Researcher: The surface in question is a mostly helical patch, with adjoining loop residues, on a cysteine rich repeat protein from Sphingomonadales. The binder is a nanobody, numbered sequentially rather than by an antibody scheme.

The target, possibly one domain of the protein: MSKKMLIMATSAMLLSAAPLAAQNTVREACMPDIRQYCSAELATFSRDKVRACLIKNIKKTSPACQQAAKARRDAERAKKMGS

The starting nanobody: AVQLQASGGGFVQPGGSLRLSCAASGFTIINYPMGWFRQAPGKEREFVSAIFVSTGKTYYADSVKGRFTISRDNSKNTVYLQMNSLRAEDTATYYCAALDTPPGGPSPSHVYWGQGTQVTVSS

A model of the two together, with the target as the first chain:
């Protein structure tokens, strides 16, 4: 009778699903930064102009906004793994 | 249902003034960006002015700055566009719009459009 030793590996894993399930959207995490850096673009009611402005200013945005934008890129990359 | 009723268009001489009104129903304007857009025949719809009703911050296209003033009356759930020093190039159909941005609601790209009101600056 051999005894199995279980090593508790608490790797954070990342079920990146948590960011997706906890989001709220890039919109919600980034809205304060959009209002601060991209309010003129938001005022034109153009999603494309707001997105372009946000990408241009991403390094100035809050950690929450940067994390949400990274999670979106990671989800898009994971989609390429499916077929 | 969300509805936006634009009114106040008409015929006016160059240099004249006109005030457009946009009455909203089905939502409270204080929670949404509100705007005016216009479209002349054969041209694309263009931005005129917007107000972030909650803060009162206003925005204008360069072509109308100093001549047009956007404002609101929260008690009437209404946005206004005061147009002064009107020019022939201001002739267009004017549209009121609301950007739906509430959390958990439609995406921020969901724009509710009112019916247009015609402004004609005669020469």
């Amino acid at each position: 009778m051999s005894k199995k030793m279980l090593i508790m590996a608490t790797s954070a894993m990342l079920l990146s699903a948590a960011p997706l399930a906890a989001q709220n959207t890039v919109r919600e995490a980034c809205m304060p930064d959009i209002r601060q850096y991209c309010s003129a673009e938001l005022a034109t009611f153009s999603r494309d102009k707001v997105r372009a402005c946000l990408i241009k200013n991403i390094k100035k945005t809050s950690p929450a906004c940067q994390q949400a934008a990274k999670a979106r890129r990671d989800a898009e990359r994971a989609k390429k793994m499916g077929s | 249902a969300v509805q936006l009723q634009a009114s106040g268009g008409g015929f006016v001489q160059p240099g004249g003034s006109l005030r457009l009104s946009c009455a909203a129903s089905g939502f409270t304007i204080i929670n949404y960006p509100m705007g005016w857009f216009r479209q002349a025949p054969g041209k694309e719809r263009e931005f005129v002015s917007a107000i972030f009703v909650s803060t009162g911050k206003t925005y204008y296209a360069d072509s109308v700055k100093g001549r047009f003033t956007i404002s609101r009356d929260n008690s009437k759930n209404t946005v206004y566009l005061q147009m002064n020093s009107l020019r022939a190039e201001d002739t267009a159909t004017y549209y009121c719009a609301a950007l739906d941005t509430p959390p958990g609601g439609p995406s921020p790209s969901h724009v509710y459009w009112g019916q247009g009101t015609q402004v004609t600056v005669s020469s």

Modeller: Every structure and every effect on binding here comes from computation, not experiment. Each design is made from the best one so far, the incumbent, and compared with it.

Researcher: Is the F52K design, changed in CDR2, predicted to be a better binder than the start?

Modeller: No, it is predicted to be worse. The swap trades an aromatic ring for a flexible, positively charged chain. Neither design can be placed reliably on the target, so contacts cannot explain the difference. F52 stays.

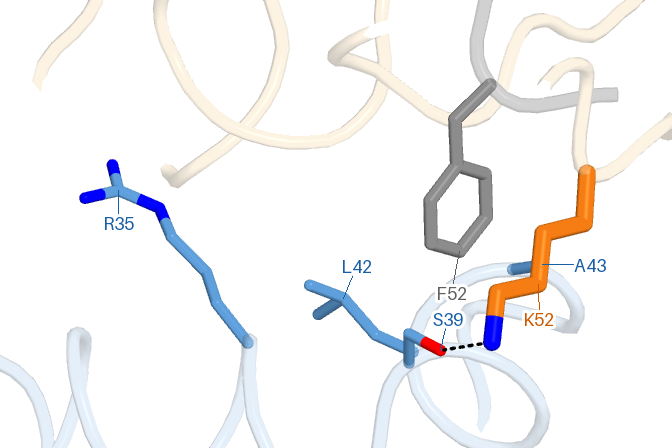
F52K near target R35, S39, L42 and A43, with the old side chain in gray, the new one in orange and target residues in blue. Here and below, any dashes link polar atoms that lie close in one sampled model; the text follows the consensus of the predictions, so the two can differ.

Researcher: Does P102R, in CDR3, make the binder stickier?

Modeller: Yes, far stickier in the prediction, and it becomes the incumbent. The binder now has a well-defined placement, with a backbone hydrogen bond from R102 to target R27. Proline restricts the backbone and lacks an amide hydrogen, so removing it may matter more than adding arginine.

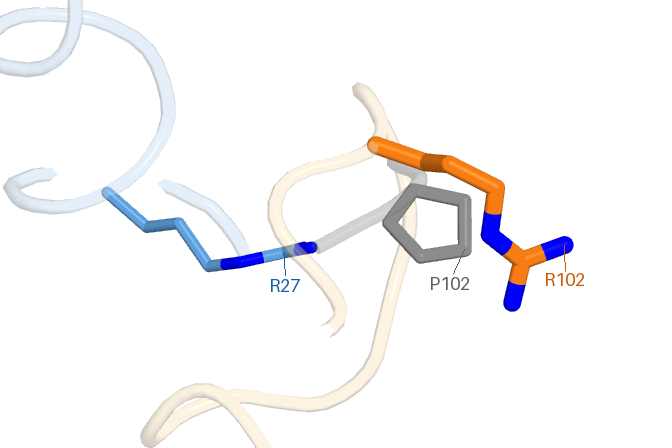
P102R beside target R27.

Researcher: Is G35M, in the binder's CDR1, a poorer design than the incumbent?

Modeller: Yes, it is predicted to bind far more poorly. Binder G35 only grazes target F45, and with methionine the placement becomes uncertain. Glycine has no side chain, so there may be no room for a long one. G35 stays.

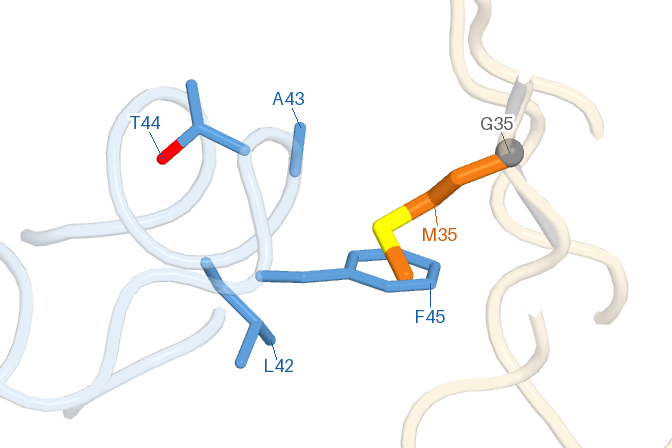
G35M laid onto the earlier design's pose, with target L42, A43, T44 and F45.

Researcher: Which word fits binding with P33I, also in CDR1: stronger or weaker?

Modeller: Stronger, as modelled, and I33 is carried forward. Proline rests against target F45, while isoleucine reaches both L42 and F45. A branched hydrocarbon plausibly suits this oily patch. The gain comes although binder T101 loses its contact with target M31, and binder G104 its backbone hydrogen bond to target E28.

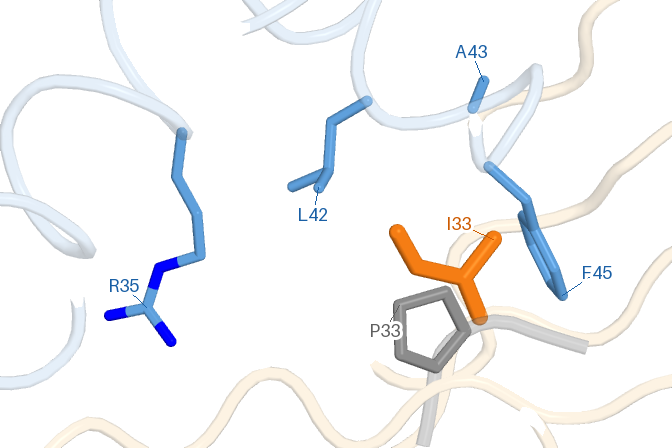
P33I with target R35, L42, A43 and F45.

Researcher: Would S54D, in CDR2, leave it binding any differently?

Modeller: Yes, it is expected to bind more strongly. Serine has no consistent partner, whereas the negatively charged aspartate forms a salt bridge with target R35. Binder F52 also comes to lie against that arginine, so charge pairing and packing may reinforce each other. D54 joins the incumbent.

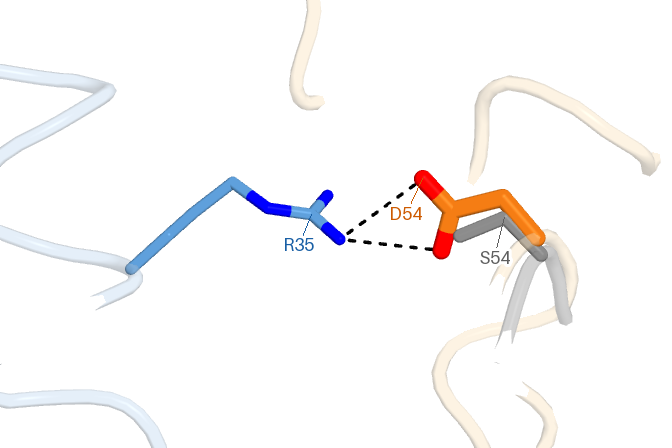
S54D beside target R35.

Researcher: With Y59H in CDR2 and T101I in CDR3 together, does it bind more tightly or more loosely?

Modeller: More tightly, by prediction, and both swaps are kept. Histidine preserves tyrosine's hydrogen bond to target S39 and its packing against S39, A40 and A43. Binder position 101 trades a hydrogen bond to target R35 for a nonpolar contact with target M31.

Elsewhere, binder G105 and P106 gain backbone hydrogen bonds to target R27, binder P108 meets target R47, and binder F52 leaves target A43. CDR3 may be seated better, but neither swap can be credited alone.

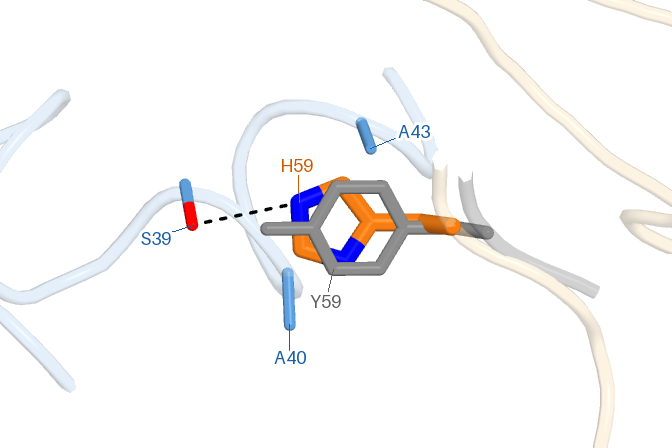
Y59H with target S39, A40 and A43.

Researcher: Is the S107N design, changed in CDR3, predicted to be the better binder?

Modeller: No, it is predicted to be comparable. Serine and asparagine are both small and polar, and both sit against target T25 and R27. The amide adds no evident interaction, and the incumbent keeps S107.

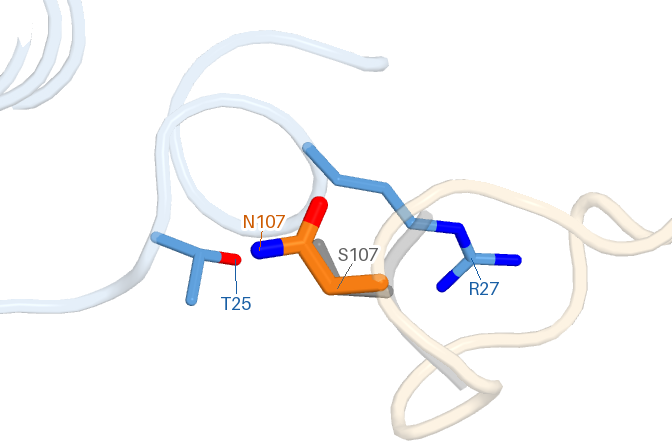
S107N with target T25 and R27.

Researcher: Do I33W and S107A together make it stickier?

Modeller: No, it is predicted to be far less sticky. In the incumbent, I33 meets target L42 and F45, and S107 meets target T25 and R27. The new design has no dependable placement. Tryptophan's bulk is a reasonable suspect, though the alanine could contribute, and neither swap is kept.

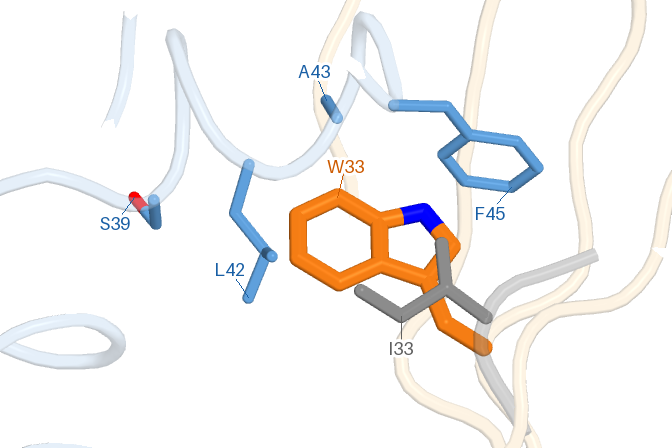
I33W with target S39, L42, A43 and F45.

Researcher: Does A98I, near the base of CDR3, give a poorer binder than the incumbent?

Modeller: Yes, poorer as computed, so A98 stays. Isoleucine only brushes target F45, just as alanine does, while binder I101 gains a contact with target R35. These contacts do not explain the decline.

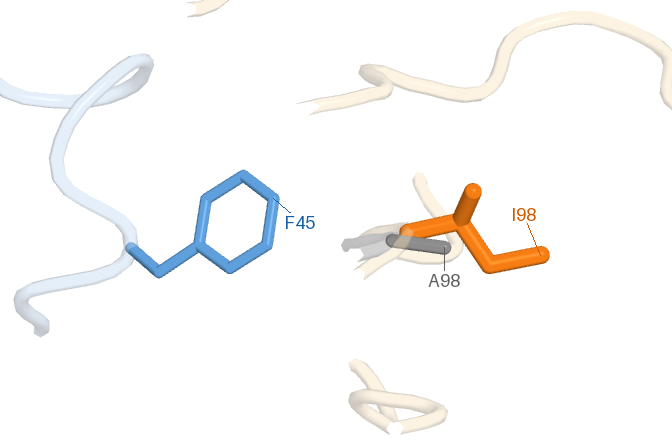
A98I beside target F45.

Researcher: For D100V with P108A, both in CDR3, is binding stronger or weaker?

Modeller: Weaker, in the prediction. D100 holds target R27 through a salt bridge and a backbone hydrogen bond, but the uncharged valine hardly reaches it. A108 loses proline's contact with target R47.

Other binder residues let go too: L99 of target L42, I101 of target M31, and the R102 backbone of target R27. The lost charge pair is a likely contributor, though the swaps cannot be separated. Both are dropped.

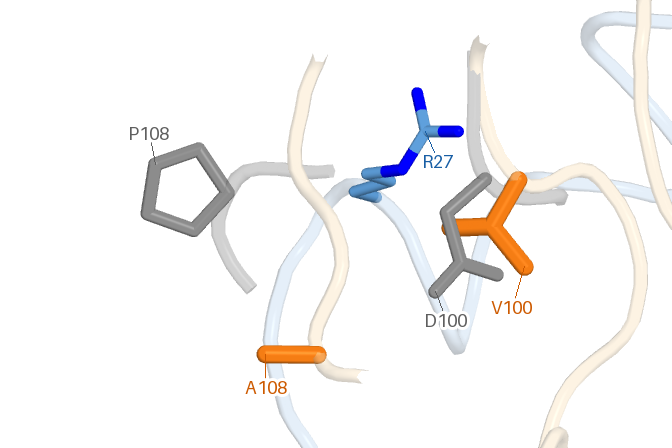
D100V and P108A, with the old binder laid onto the new pose and target R27 drawn.

Researcher: Would I33V bind any differently from the incumbent?

Modeller: No, predicted binding is essentially unchanged. Valine, one carbon smaller, keeps target F45 but loses L42. Meanwhile binder I101 picks up target R35, and binder S107 picks up target N24. The contact between position 33 and target L42 thus seems dispensable, and branching close to the backbone, which both side chains share, may count for more. I33 remains.

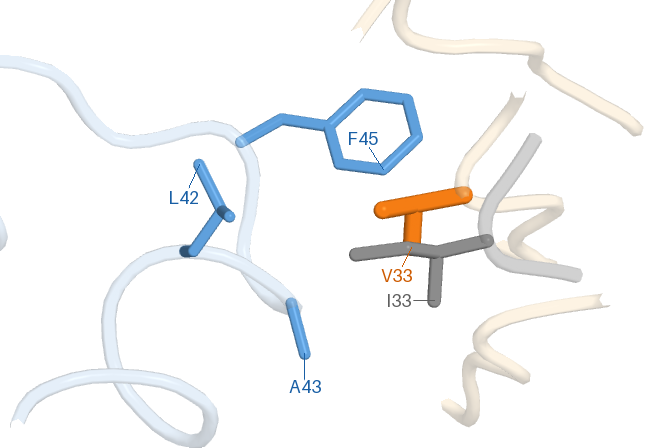
I33V with target L42, A43 and F45.

Researcher: Does the F52Y design hold the target more tightly or more loosely?

Modeller: Neither; it is expected to bind about as well. Both rings lie against target R35, S39 and L42. Tyrosine adds a hydrogen bond to the backbone of target S39, which perhaps only repays the cost of taking its hydroxyl out of water. F52 stays.

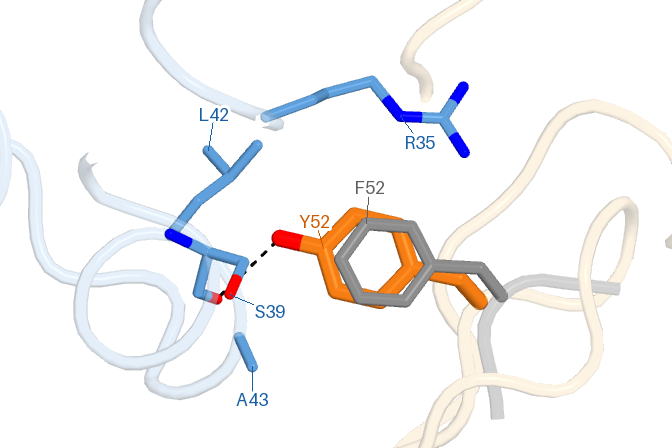
F52Y with target R35, S39, L42 and A43.

Researcher: Is R102Y predicted to give the better binder?

Modeller: No, the two are predicted to be comparable. Tyrosine makes the same backbone hydrogen bond to target R27. That such different side chains serve equally supports the idea that the earlier gain comes from replacing proline. The incumbent keeps R102.

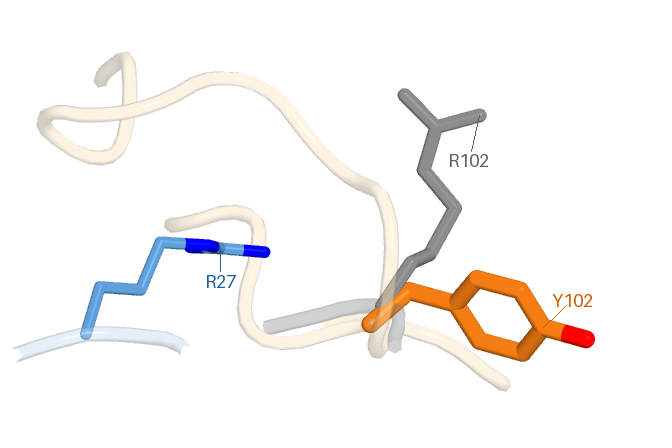
R102Y beside target R27.

Researcher: Does I33D make the binder stickier?

Modeller: No, far less sticky as modelled. Aspartate keeps target F45, loses L42 and forms a salt bridge with target R35. Binder F52 and D54 gain packing against target A43 and R35 respectively, and binder I101 gains a backbone hydrogen bond to target R27. Putting a charge against a hydrophobic patch probably costs more than all of this returns. I33 stays.

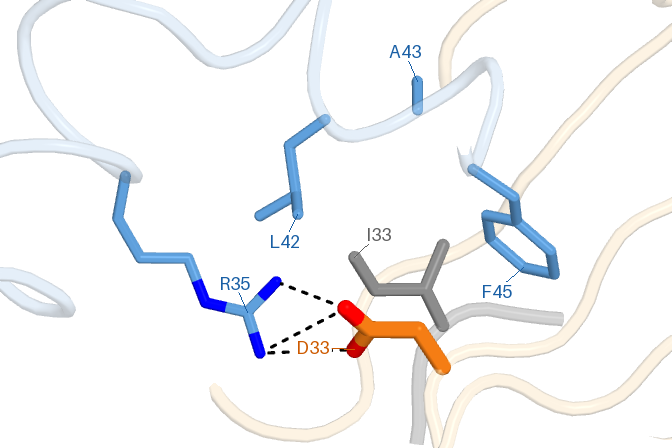
I33D with target R35, L42, A43 and F45.

Researcher: Is the design with D54S and D100Y a poorer binder than the incumbent?

Modeller: Yes, it is predicted to be poorer. Both salt bridges disappear: S54 only skims target R35, and Y100 retains just the backbone hydrogen bond to target R27. Binder F52 also loses target R35, binder I101 shifts from target M31 to R35, and binder G105 loses its backbone bond to target R27. The acids appear useful, though their separate shares are unknown, and both stay.

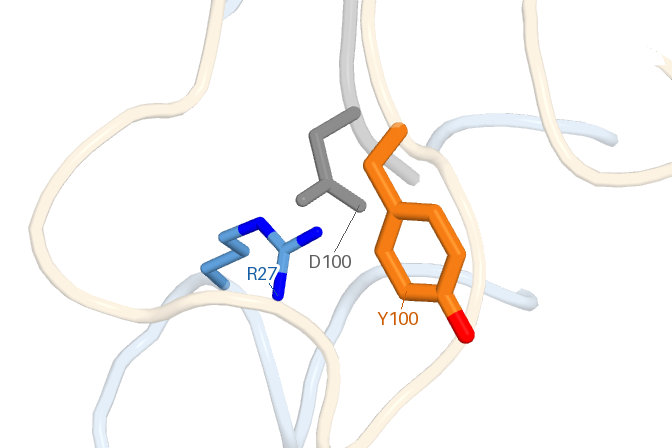
D100Y beside target R27.

Researcher: Stronger or weaker with A50E, in CDR2?

Modeller: Far weaker, by prediction. Alanine's methyl group sits against target A43, and with glutamate no trustworthy placement emerges. A spot where two alanines meet probably has little room for a longer, charged side chain. A50 is retained.

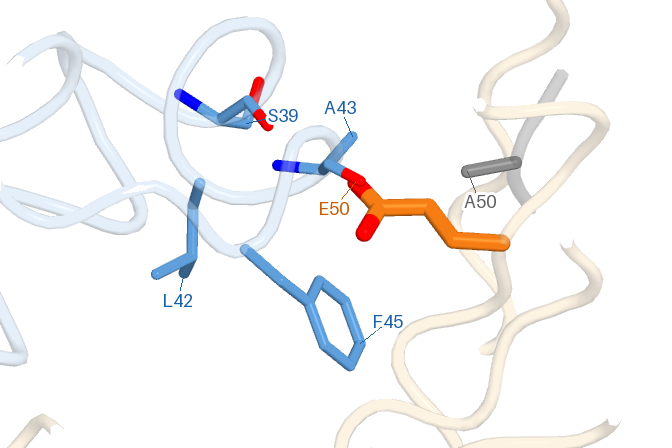
A50E with target S39, L42, A43 and F45.

Researcher: Would I33M change how well it binds?

Modeller: Yes, it is expected to bind more weakly, so I33 stays. Methionine keeps target L42 and F45 and adds A43, so the contacts alone do not account for the result. Its flexible, unbranched chain may cost more to hold in place than isoleucine or valine.

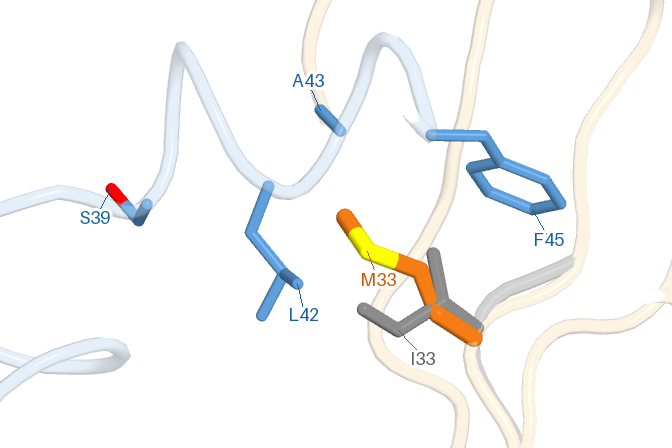
I33M with target S39, L42, A43 and F45.

Researcher: Which design is best overall?

Modeller: The one carrying P33I, S54D, Y59H, T101I and P102R. It is predicted to bind far better than the start, with a confidently modelled interface.

Its sequence: AVQLQASGGGFVQPGGSLRLSCAASGFTIINYIMGWFRQAPGKEREFVSAIFVDTGKTHYADSVKGRFTISRDNSKNTVYLQMNSLRAEDTATYYCAALDIRPGGPSPSHVYWGQGTQVTVSS

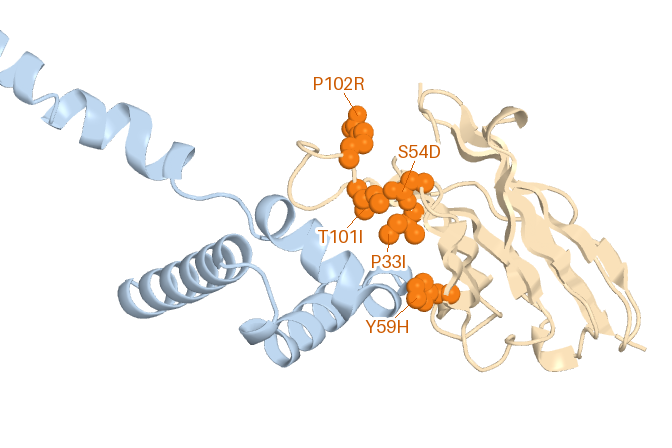
The whole final complex, with the target in pale blue, the binder in pale orange and the side chains that differ from the start as orange spheres.

Researcher: What does this target want from a binder?

Modeller: The predictions favor a nonpolar cover over target L42 to F45. Binder I33, L99, A97 and V111 surround target F45, and the framework's F37 and F47 both meet target T44. Binder position 33 does best with isoleucine or valine. Alongside, phenylalanine or tyrosine suits binder position 52, and H59 hydrogen bonds to target S39.

They also favor acids facing the target's arginines, with D54 at target R35 and D100 at target R27, although only D54 is supported by a single swap. CDR3 further holds target R27 through backbone hydrogen bonds and sets I101 against target M31. Binder position 102 accepts arginine or tyrosine, and 107 serine or asparagine.

On the binder, the predictions argue against proline at 102, lysine at 52, and proline, methionine, aspartate or probably tryptophan at 33. They prefer G35, A50 and A98 to the larger residues tried there. An added contact is not enough for better predicted binding when the side chain's size or polarity is at odds with its surroundings.